# Antibody variants against a Hedgehog/Intein (Hint) domain-containing protein

Target, a Hedgehog/Intein (Hint) domain-containing protein: MPIPDIFQDHHNGLTGPICGGFDVTPDDGSDLAAMTRGVMVSSAGDVAVVLKNGDAIILPGLAPGVIYPVRVARVLATGTTAAGIKGLI

Starting antibody Fv, numbered sequentially along each chain: VH: EVQLVQSGAEVKKPGASVKVSCKASGYTRSYLTDHWVRQAPGQGLEWIGGIVRALGTAYYRRKFQGRVTMTADTSTSTVYMELSSLRSEDTAVYYCARDWENDESPRGVIYYWGQGTLVTVSS VL: DVQVTQSPSSLSASVGDRVTITCRSSQSVSNSNGFNTLSWYLHKPGKAPQLLIYDASTRASGVPDRFSGSGSGTDFTLTISSLQPEDFATYYCLQDEHKPHTFGQGTKVEIK

Here is the predicted structure of the unmutated complex.
């Protein structure tokens, strides 16, 4: 039986708890399956991204165990040195 | 509409370097990849590598690693490919190409091509 | 590197014939969003390559209906339903899911 969610009728704002996630395969040519509210990595390194507004930047030196609160549309393979990237929604 | 115009043909001796330019007219998103592809006489198309203009980051096919450098100059809307330590096997037509993507279903697809630049390496 | 093998290497056909070219990759080219990132290009000597089909089956703008693509995963087909004189060219498939991106070796279509 599904676990009841006593908060199911509350709106989850952009700063609310992470409710979903997916594995990211960096891909220069494709957007992520969903626009993130955060990212995490398993192995430290840089993550090259296209943000929600279309800006491309390298997020420098991301560390494992940290949730980075960024709205990411695409994770580029070229320029990314981190591994085990998770998109959080 | 995007047009890619490449620099003219070059004749080089073995061991020299060549730098091919590719000037764009028209707008594409700078986070898309610009590619370089070559075709040697009697051979098929060979992908060399690509550059993300917004970041200046590039990926090179392993056989060219160490001999190829790709750069972008946003002020002149020009990307460059430099190939060093030339050999006769590097004689080819070199194409620049650029990704396009649809706003409604974004996925980069190599769509725009330059006219090609013949590079001849002979003694 | 992902190997991409086209078949046949060359063929001769008459105007009006149905032509089929296959492309096989050594690894799946389906991306995380479910797109099969396999494209087909037409290339004539002295001209730049021209995109015909992308995402395995979608025709690029301005490409005639006689060109169609199909396939998924590792096996892909380009079909020209009724060959025209201007279709004399070399055809290439390209996988762009994996780096390095790799072209098939080409299929030269000659009109008898």
């Amino acid at each position: 039986m599904p676990i009841p969610d006593i908060f199911q009728d509350h709106h989850n704002g952009l700063t609310g708890p992470i409710c979903g996630g997916f594995d990211v395969t960096p891909d220069d040519g494709s957007d992520l399956a969903a626009m993130t509210r955060g990212v995490m990595v398993s192995s430290a390194g840089d993550v090259a991204v296209v943000l929600k507004n279309g800006d491309a930047i390298i997020l420098p030196g991301l560390a494992p165990g940290v949730i980075y609160p960024v709205r990411v549309a695409r994770v580029l393979a070229t320029g990314t040195t981190a591994a085990g990237i998770k998109g959080l929604i | 509409e995007v047009q890619l115009v490449q620099s003219g043909a070059e004749v080089k001796k073995p061991g020299a370097s060549v730098k091919v330019s590719c000037k764009a007219s028209g707008y594409t998103r700078s986070y898309l990849t610009d590619h370089w592809v070559r075709q040697a006489p009697g051979q098929g198309l060979e992908w060399i590598g690509g550059i993300v203009r917004a970041l200046g980051t590039a990926y090179y096919r392993r056989k060219f690693q160490g001999r190829v450098t790709m750069t972008a100059d946003t002020s002149t809307s020009t990307v460059y490919m430099e190939l060093s330590s030339l050999r006769s096997e590097d004689t080819a037509v070199y194409y620049c190409a650029r990704d396009w993507e649809n706003d409604e279903s974004p996925r980069g697809v190599i769509y725009y091509w330059g006219q090609g630049t013949l590079v001849t390496v002979s003694s | 590197d992902v190997q991409v093998t086209q078949s046949p290497s060359s063929l001769s056909a008459s105007v009006g014939d149905r032509v089929t070219i296959t492309c096989r990759s050594s690894q799946s080219v389906s991306n995380s969003n479910g797109f099969n990132t396999l494209s087909w290009y037409l290339h004539k000597p002295g001209k730049a390559p021209q995109l015909l089909i992308y995402d395995a089956s979608t025709r690029a703008s301005g490409v005639p209906d006689r060109f169609s693509g199909s396939g998924s995963g590792t096996d892909f087909t380009l079909t020209i339903s009724s060959l025209q004189p201007e279709d004399f060219a070399t055809y290439y498939c390209l996988q762009d899911e994996h780096k390095p991106h790799t072209f098939g070796q080409g299929t030269k279509v000659e009109i008898k």

All structures and binding changes here are computed predictions, not experimental observations.

## Heavy-chain T57N and R107F

In the starting design, the first incumbent, heavy-chain T57 rests against target T78 and G79, and heavy-chain R107 against target S30. Swapping in T57N and R107F is predicted to leave the antibody a weaker binder. The mutant has no reliable placement on the target, and neither change can be blamed alone. Both are dropped.

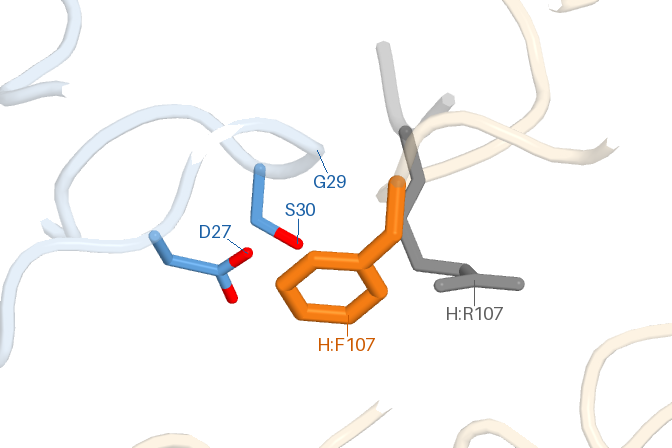
Heavy-chain R107F, overlaid on the earlier design's pose, with the old side chain gray, the new one orange and target D27, G29 and S30 blue. Only one of the repeated predictions is pictured each time, with dashes for its possible hydrogen bonds; a bond that most other predictions lack is treated as absent in the text.

## Light-chain N31S

Light-chain N31 hydrogen-bonds to target S30. The computed verdict on N31S is roughly neutral for binding. Serine keeps no steady contact, and heavy-chain P106 loses its packing against target D31, suggesting that both contacts are dispensable in this background. The incumbent stays.

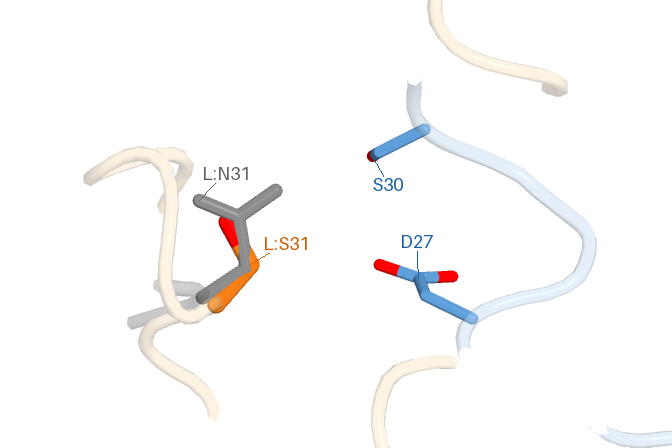
Light-chain N31S with target D27 and S30.

## Heavy-chain Y31Q and R107I

Heavy-chain Y31 lies against target V50 and R74, and heavy-chain R107 against target S30. Together, Y31Q and R107I make predicted binding weaker. The new contacts are uncertain. Losing either the aromatic face or the long polar arginine could be responsible, and neither change is kept.

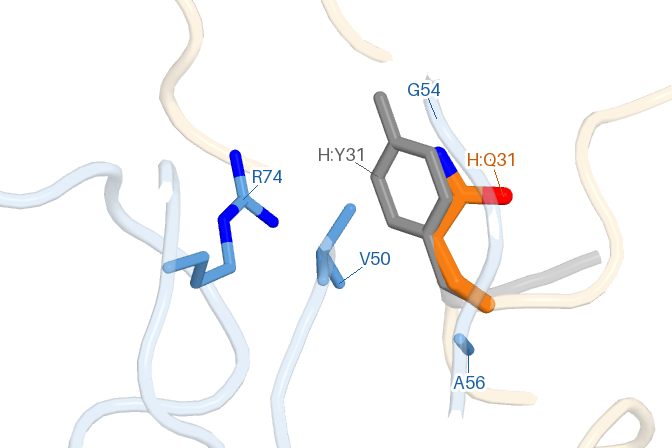
Heavy-chain Y31Q with target V50, G54, A56 and R74.

## Heavy-chain Y31H and L32R

Heavy-chain Y31 meets target V50 and R74, while its neighbor L32 only grazes that arginine. With Y31H and L32R, modelled target binding is diminished. The bound geometry is unresolved, but a smaller, more polar ring or a positive charge near target R74 might explain the loss. The incumbent holds.

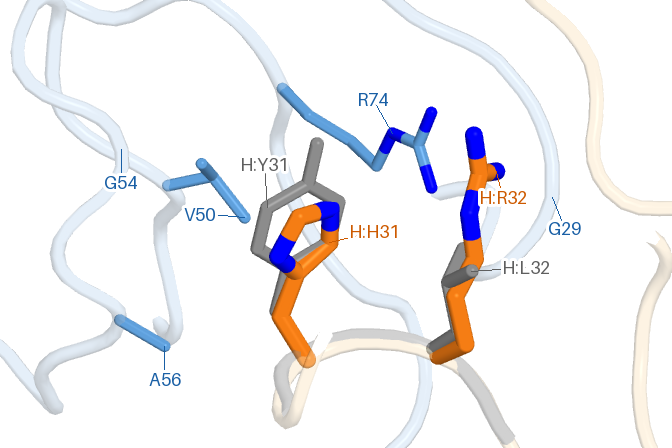
Heavy-chain Y31H and L32R with target G29, V50, G54, A56 and R74.

## Light-chain N33D

Light-chain N33 hydrogen-bonds to the backbone of target D31. Swapping in N33D is expected to give a weaker binder, so asparagine stays. No dependable complex emerges. Aspartate lacks the amide's hydrogen-bond donor and may also be repelled by this acidic target loop.

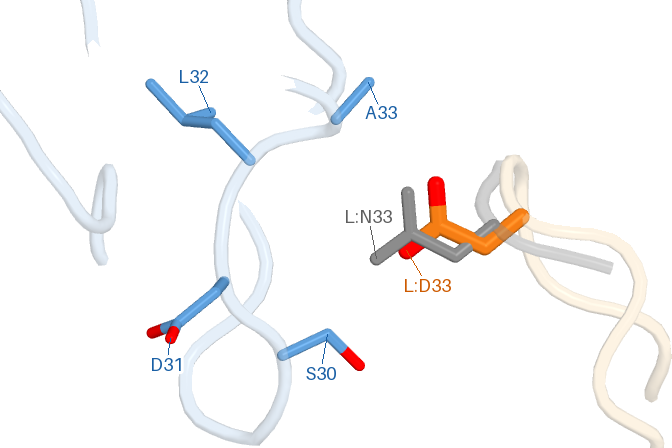
Light-chain N33D with target S30, D31, L32 and A33.

## Heavy-chain L32D

Heavy-chain L32 makes only glancing contact with target R74. The predicted verdict on L32D is destabilizing for binding, and the change is dropped. With the placement uncertain, there is no evidence of a new salt bridge. Leucine may matter more for supporting its own loop.

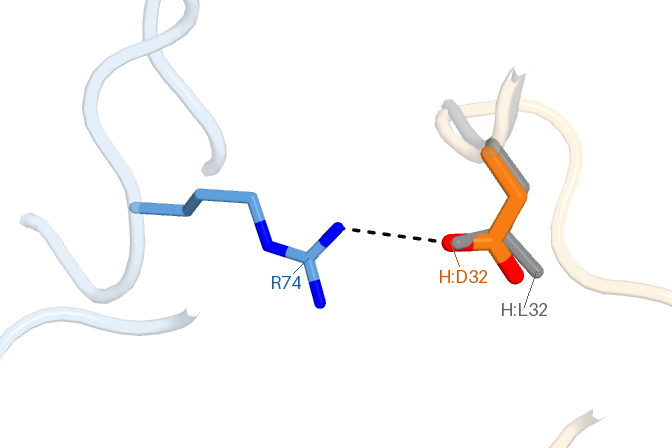
Heavy-chain L32D with target R74.

## Heavy-chain L32Y

The same heavy-chain leucine, at the fringe of target R74, becomes tyrosine. L32Y makes computed binding weaker and yields no trustworthy structure. Since acidic and aromatic replacements both fare poorly, the site probably suits leucine's size and nonpolar shape. Leucine stays.

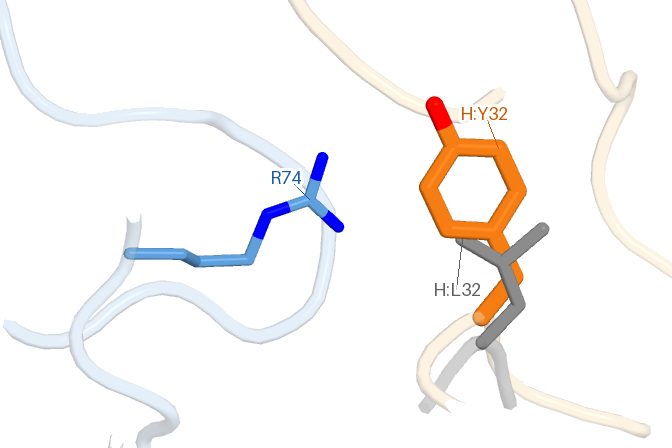
Heavy-chain L32Y with target R74.

## Heavy-chain E101W

Heavy-chain E101, in CDR-H3, forms a salt bridge with target R74. In mutant E101W, predicted target binding is diminished. Its contacts cannot be assigned, but trading a charge pair for a bulky neutral ring is the likely cost. The incumbent keeps glutamate.

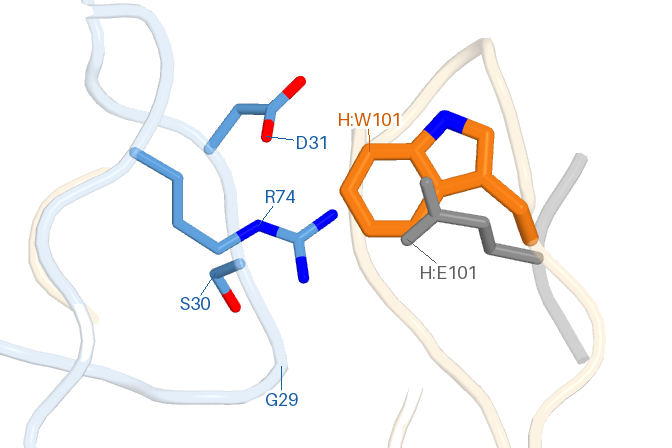
Heavy-chain E101W with target G29, S30, D31 and R74.

## Heavy-chain V52L

Heavy-chain V52, in CDR-H2, sits against target T78. Swapping in V52L is predicted to leave a weaker binder, so valine stays. The mutant cannot be positioned reliably. Leucine is also hydrophobic but longer, which suggests that space here is limited.

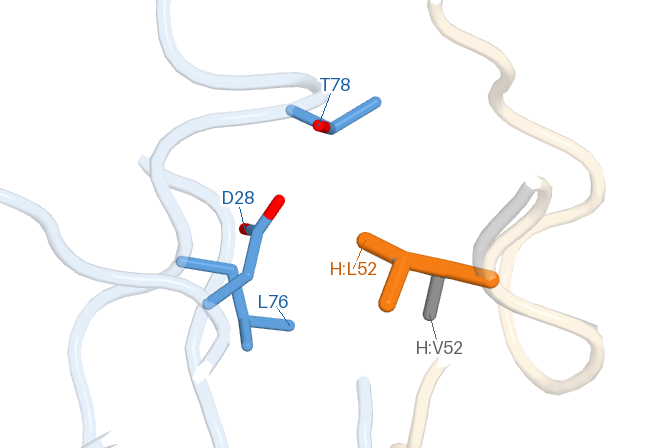
Heavy-chain V52L with target D28, L76 and T78.

## Heavy-chain G108S

Heavy-chain G108, in CDR-H3, shares a backbone-to-backbone hydrogen bond with target G29. The computed verdict on G108S is strongly stabilizing for binding. Serine keeps that bond and also nestles against G29, although heavy-chain Y31 and P106 lose their packing with target R74 and D31, respectively. Being less flexible than glycine, serine may hold the loop in its binding shape. This mutant becomes the incumbent.

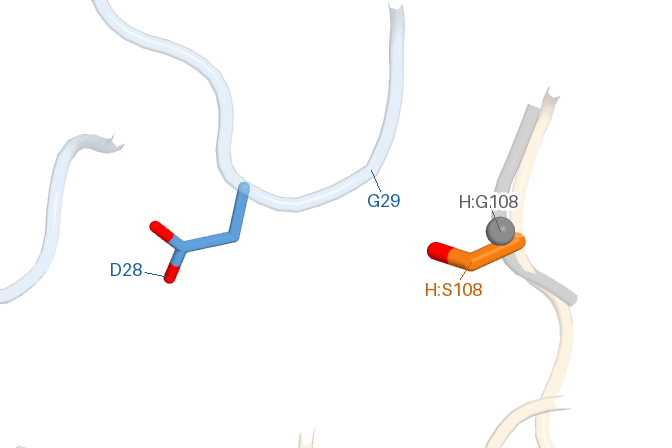
Heavy-chain G108S with target D28 and G29.

## Heavy-chain Y31W and light-chain K99D

Heavy-chain Y31 now rests on target V50, while light-chain K99 forms a salt bridge with target D28 and a hydrogen bond with target T78. Y31W with K99D makes predicted binding far weaker, and both are dropped. No clear bound arrangement emerges. Aspartate could repel target D28 and tryptophan could crowd target V50, but their effects cannot be separated.

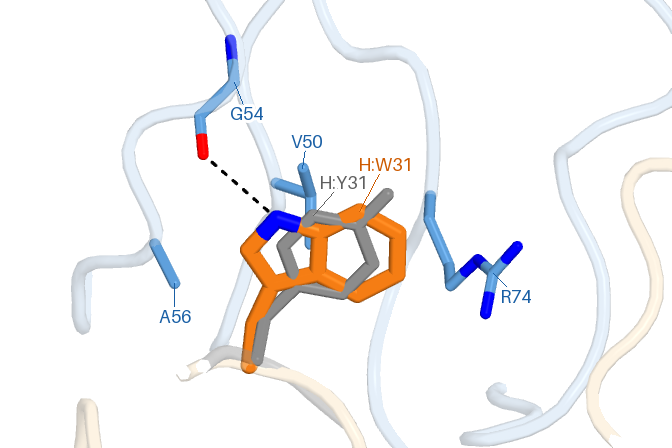
Heavy-chain Y31W with target V50, G54, A56 and R74.

## Heavy-chain P106K

Heavy-chain P106 only brushes target G29, S30, D31 and R74. In mutant P106K, modelled target binding is enhanced. Lysine lies against target D31, and its backbone hydrogen-bonds to target R74. Heavy-chain R107 gains hydrogen bonds to target S30 and the G29 backbone, and light-chain N31 gains one to target D27. Removing proline probably lets CDR-H3 settle closer, with a positive charge that suits the acidic surface. P106K joins the incumbent.

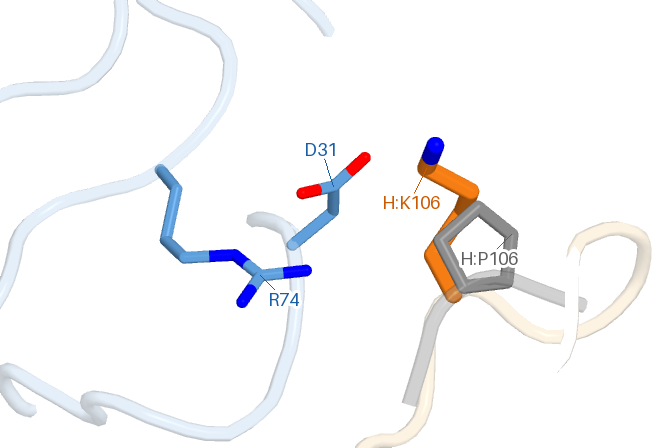
Heavy-chain P106K with target D31 and R74.

## Light-chain N31P

Light-chain N31 now hydrogen-bonds to target D27 and S30. Swapping in N31P is expected to leave a weaker binder. Proline holds no steady contact, and heavy-chain R107 and light-chain N33 lose their hydrogen bonds to the target. Given the earlier tolerance of serine, distortion of CDR-L1 seems likelier than loss of the amide alone. The incumbent stands.

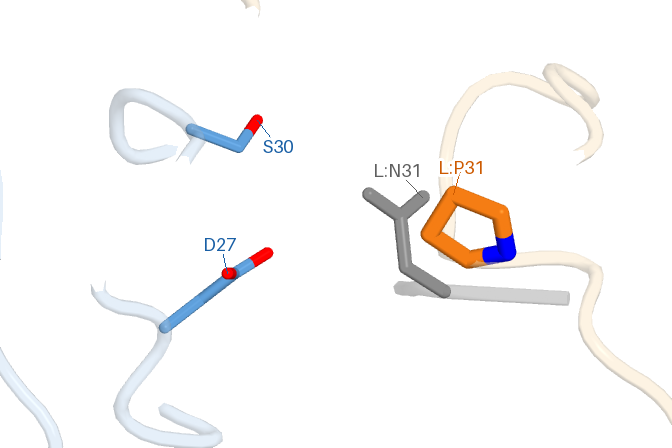
Light-chain N31P with target D27 and S30.

## Heavy-chain V52T and S108T

Heavy-chain V52 contacts target T78, and heavy-chain S108 bonds backbone to backbone with target G29. The predicted verdict on V52T with S108T is destabilizing for binding. T108 keeps the bond and presses against target G29, but T52 merely skims target L76 and T78. Light-chain N31 and K99 lose hydrogen bonds to target D27 and T78, respectively. Poorer nonpolar packing at position 52 is plausible, though neither change is isolated. Both are dropped.

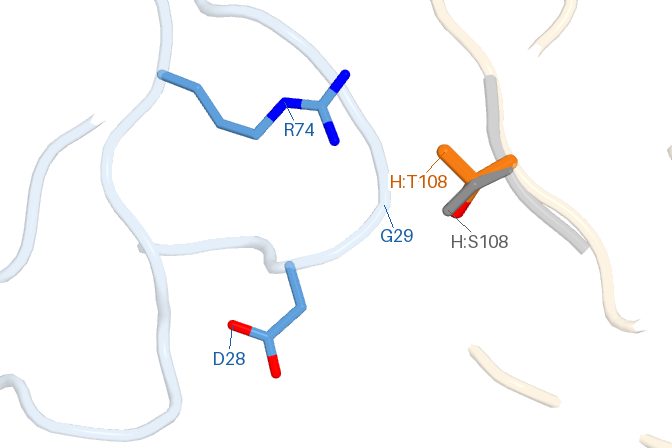
Heavy-chain S108T with target D28, G29 and R74.

## Light-chain E97R and K99R

In CDR-L3, light-chain E97 sits near the like-charged target D27, and light-chain K99 bonds with target D28 and T78. Together, E97R and K99R make computed binding stronger. R97 just reaches target T25, while R99 lies against target A77 and keeps the T78 hydrogen bond. The D28 salt bridge disappears, as does the bond from light-chain N31 to target D27. Relieved repulsion, new packing or both may outweigh those losses. The pair joins the incumbent.

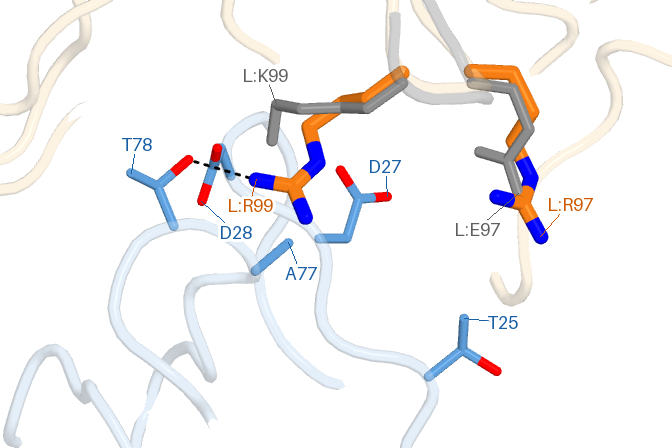
Light-chain K99R and E97R with target T25, D27, D28, A77 and T78.

## Heavy-chain T57S and S108G

Heavy-chain T57 contacts target T78 and G79 and now hydrogen-bonds to the T78 backbone; heavy-chain S108 bonds with target G29. With T57S and S108G, predicted target binding is diminished. S57 retains only the T78 packing. G108 keeps its backbone bond, but neighboring R107 loses its hydrogen bonds. New contacts from heavy-chain Y31 and L55 to target R74 and L76, respectively, apparently do not compensate. Undoing G108S probably contributes, and the lost threonine methyl may too. The incumbent stays.

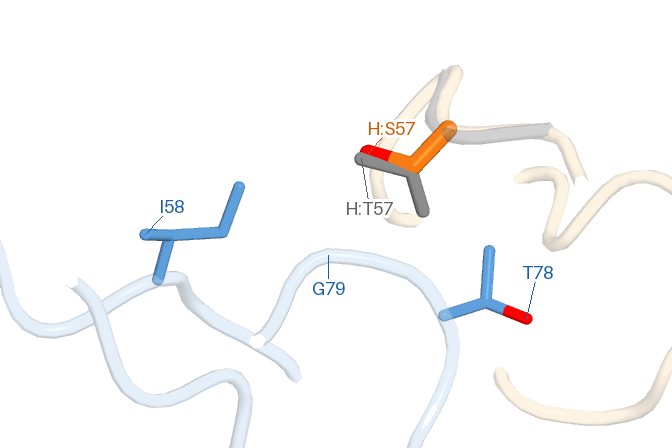
Heavy-chain T57S with target I58, T78 and G79.

## Light-chain R99T

Light-chain R99 rests on target A77 and hydrogen-bonds to target T78. Swapping in R99T is predicted to give a weaker binder. Threonine only grazes target D28 and A77, and heavy-chain T57 loses its bond to the target T78 backbone. The side chain is probably too short, and arginine stays.

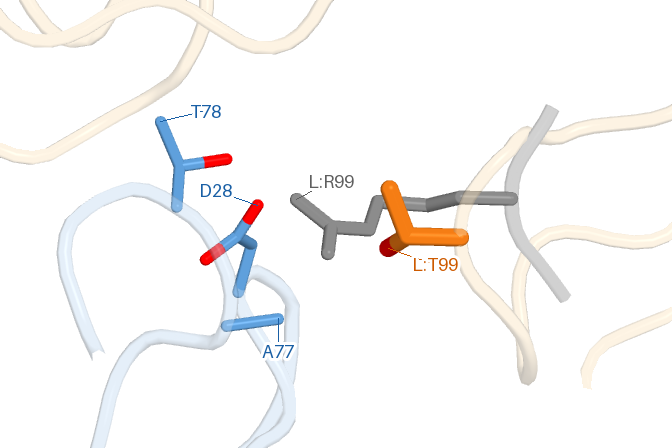
Light-chain R99T with target D28, A77 and T78.

## The final incumbent and what the predictions favor

The best design carries heavy-chain P106K and G108S with light-chain E97R and K99R. It is predicted to bind far better than the start, through a confidently modelled interface.

Final sequence: VH: EVQLVQSGAEVKKPGASVKVSCKASGYTRSYLTDHWVRQAPGQGLEWIGGIVRALGTAYYRRKFQGRVTMTADTSTSTVYMELSSLRSEDTAVYYCARDWENDESKRSVIYYWGQGTLVTVSS VL: DVQVTQSPSSLSASVGDRVTITCRSSQSVSNSNGFNTLSWYLHKPGKAPQLLIYDASTRASGVPDRFSGSGSGTDFTLTISSLQPEDFATYYCLQDRHRPHTFGQGTKVEIK

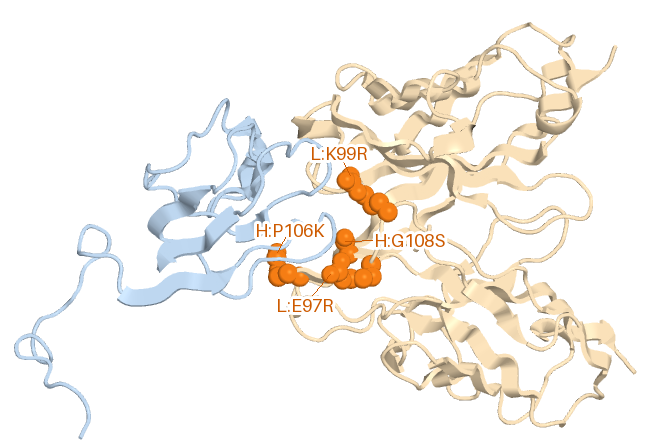
The final complex, with the target pale blue, the binder pale orange and side chains that differ from the start as orange spheres.

The predictions favor hydrogen bonding along the target's acidic D27–D31 loop. Heavy-chain K106, R107 and S108 meet it with long basic side chains and a small polar one, supported by light-chain N33 and the apparently more tolerant N31. Target R74 calls for an acidic partner at heavy-chain 101.

Around target A77–G79, the favored residues are a compact hydrophobic valine at heavy-chain 52, threonine at heavy-chain 57 and a long basic side chain at light-chain 99, where arginine is tested only alongside R97. Heavy-chain Y31 and L55 cover target strand residues V50 and A56–I58 with aromatic and aliphatic surfaces. The evidence is thinner for Y31, T57 and R107, which change only in pairs, and for L55, which is never varied.

The predictions argue against negative charge facing the acidic loop, proline at light-chain 31 or heavy-chain 106, glycine at heavy-chain 108, extra length at heavy-chain 52, a short residue at light-chain 99, and charged or aromatic replacements for heavy-chain L32.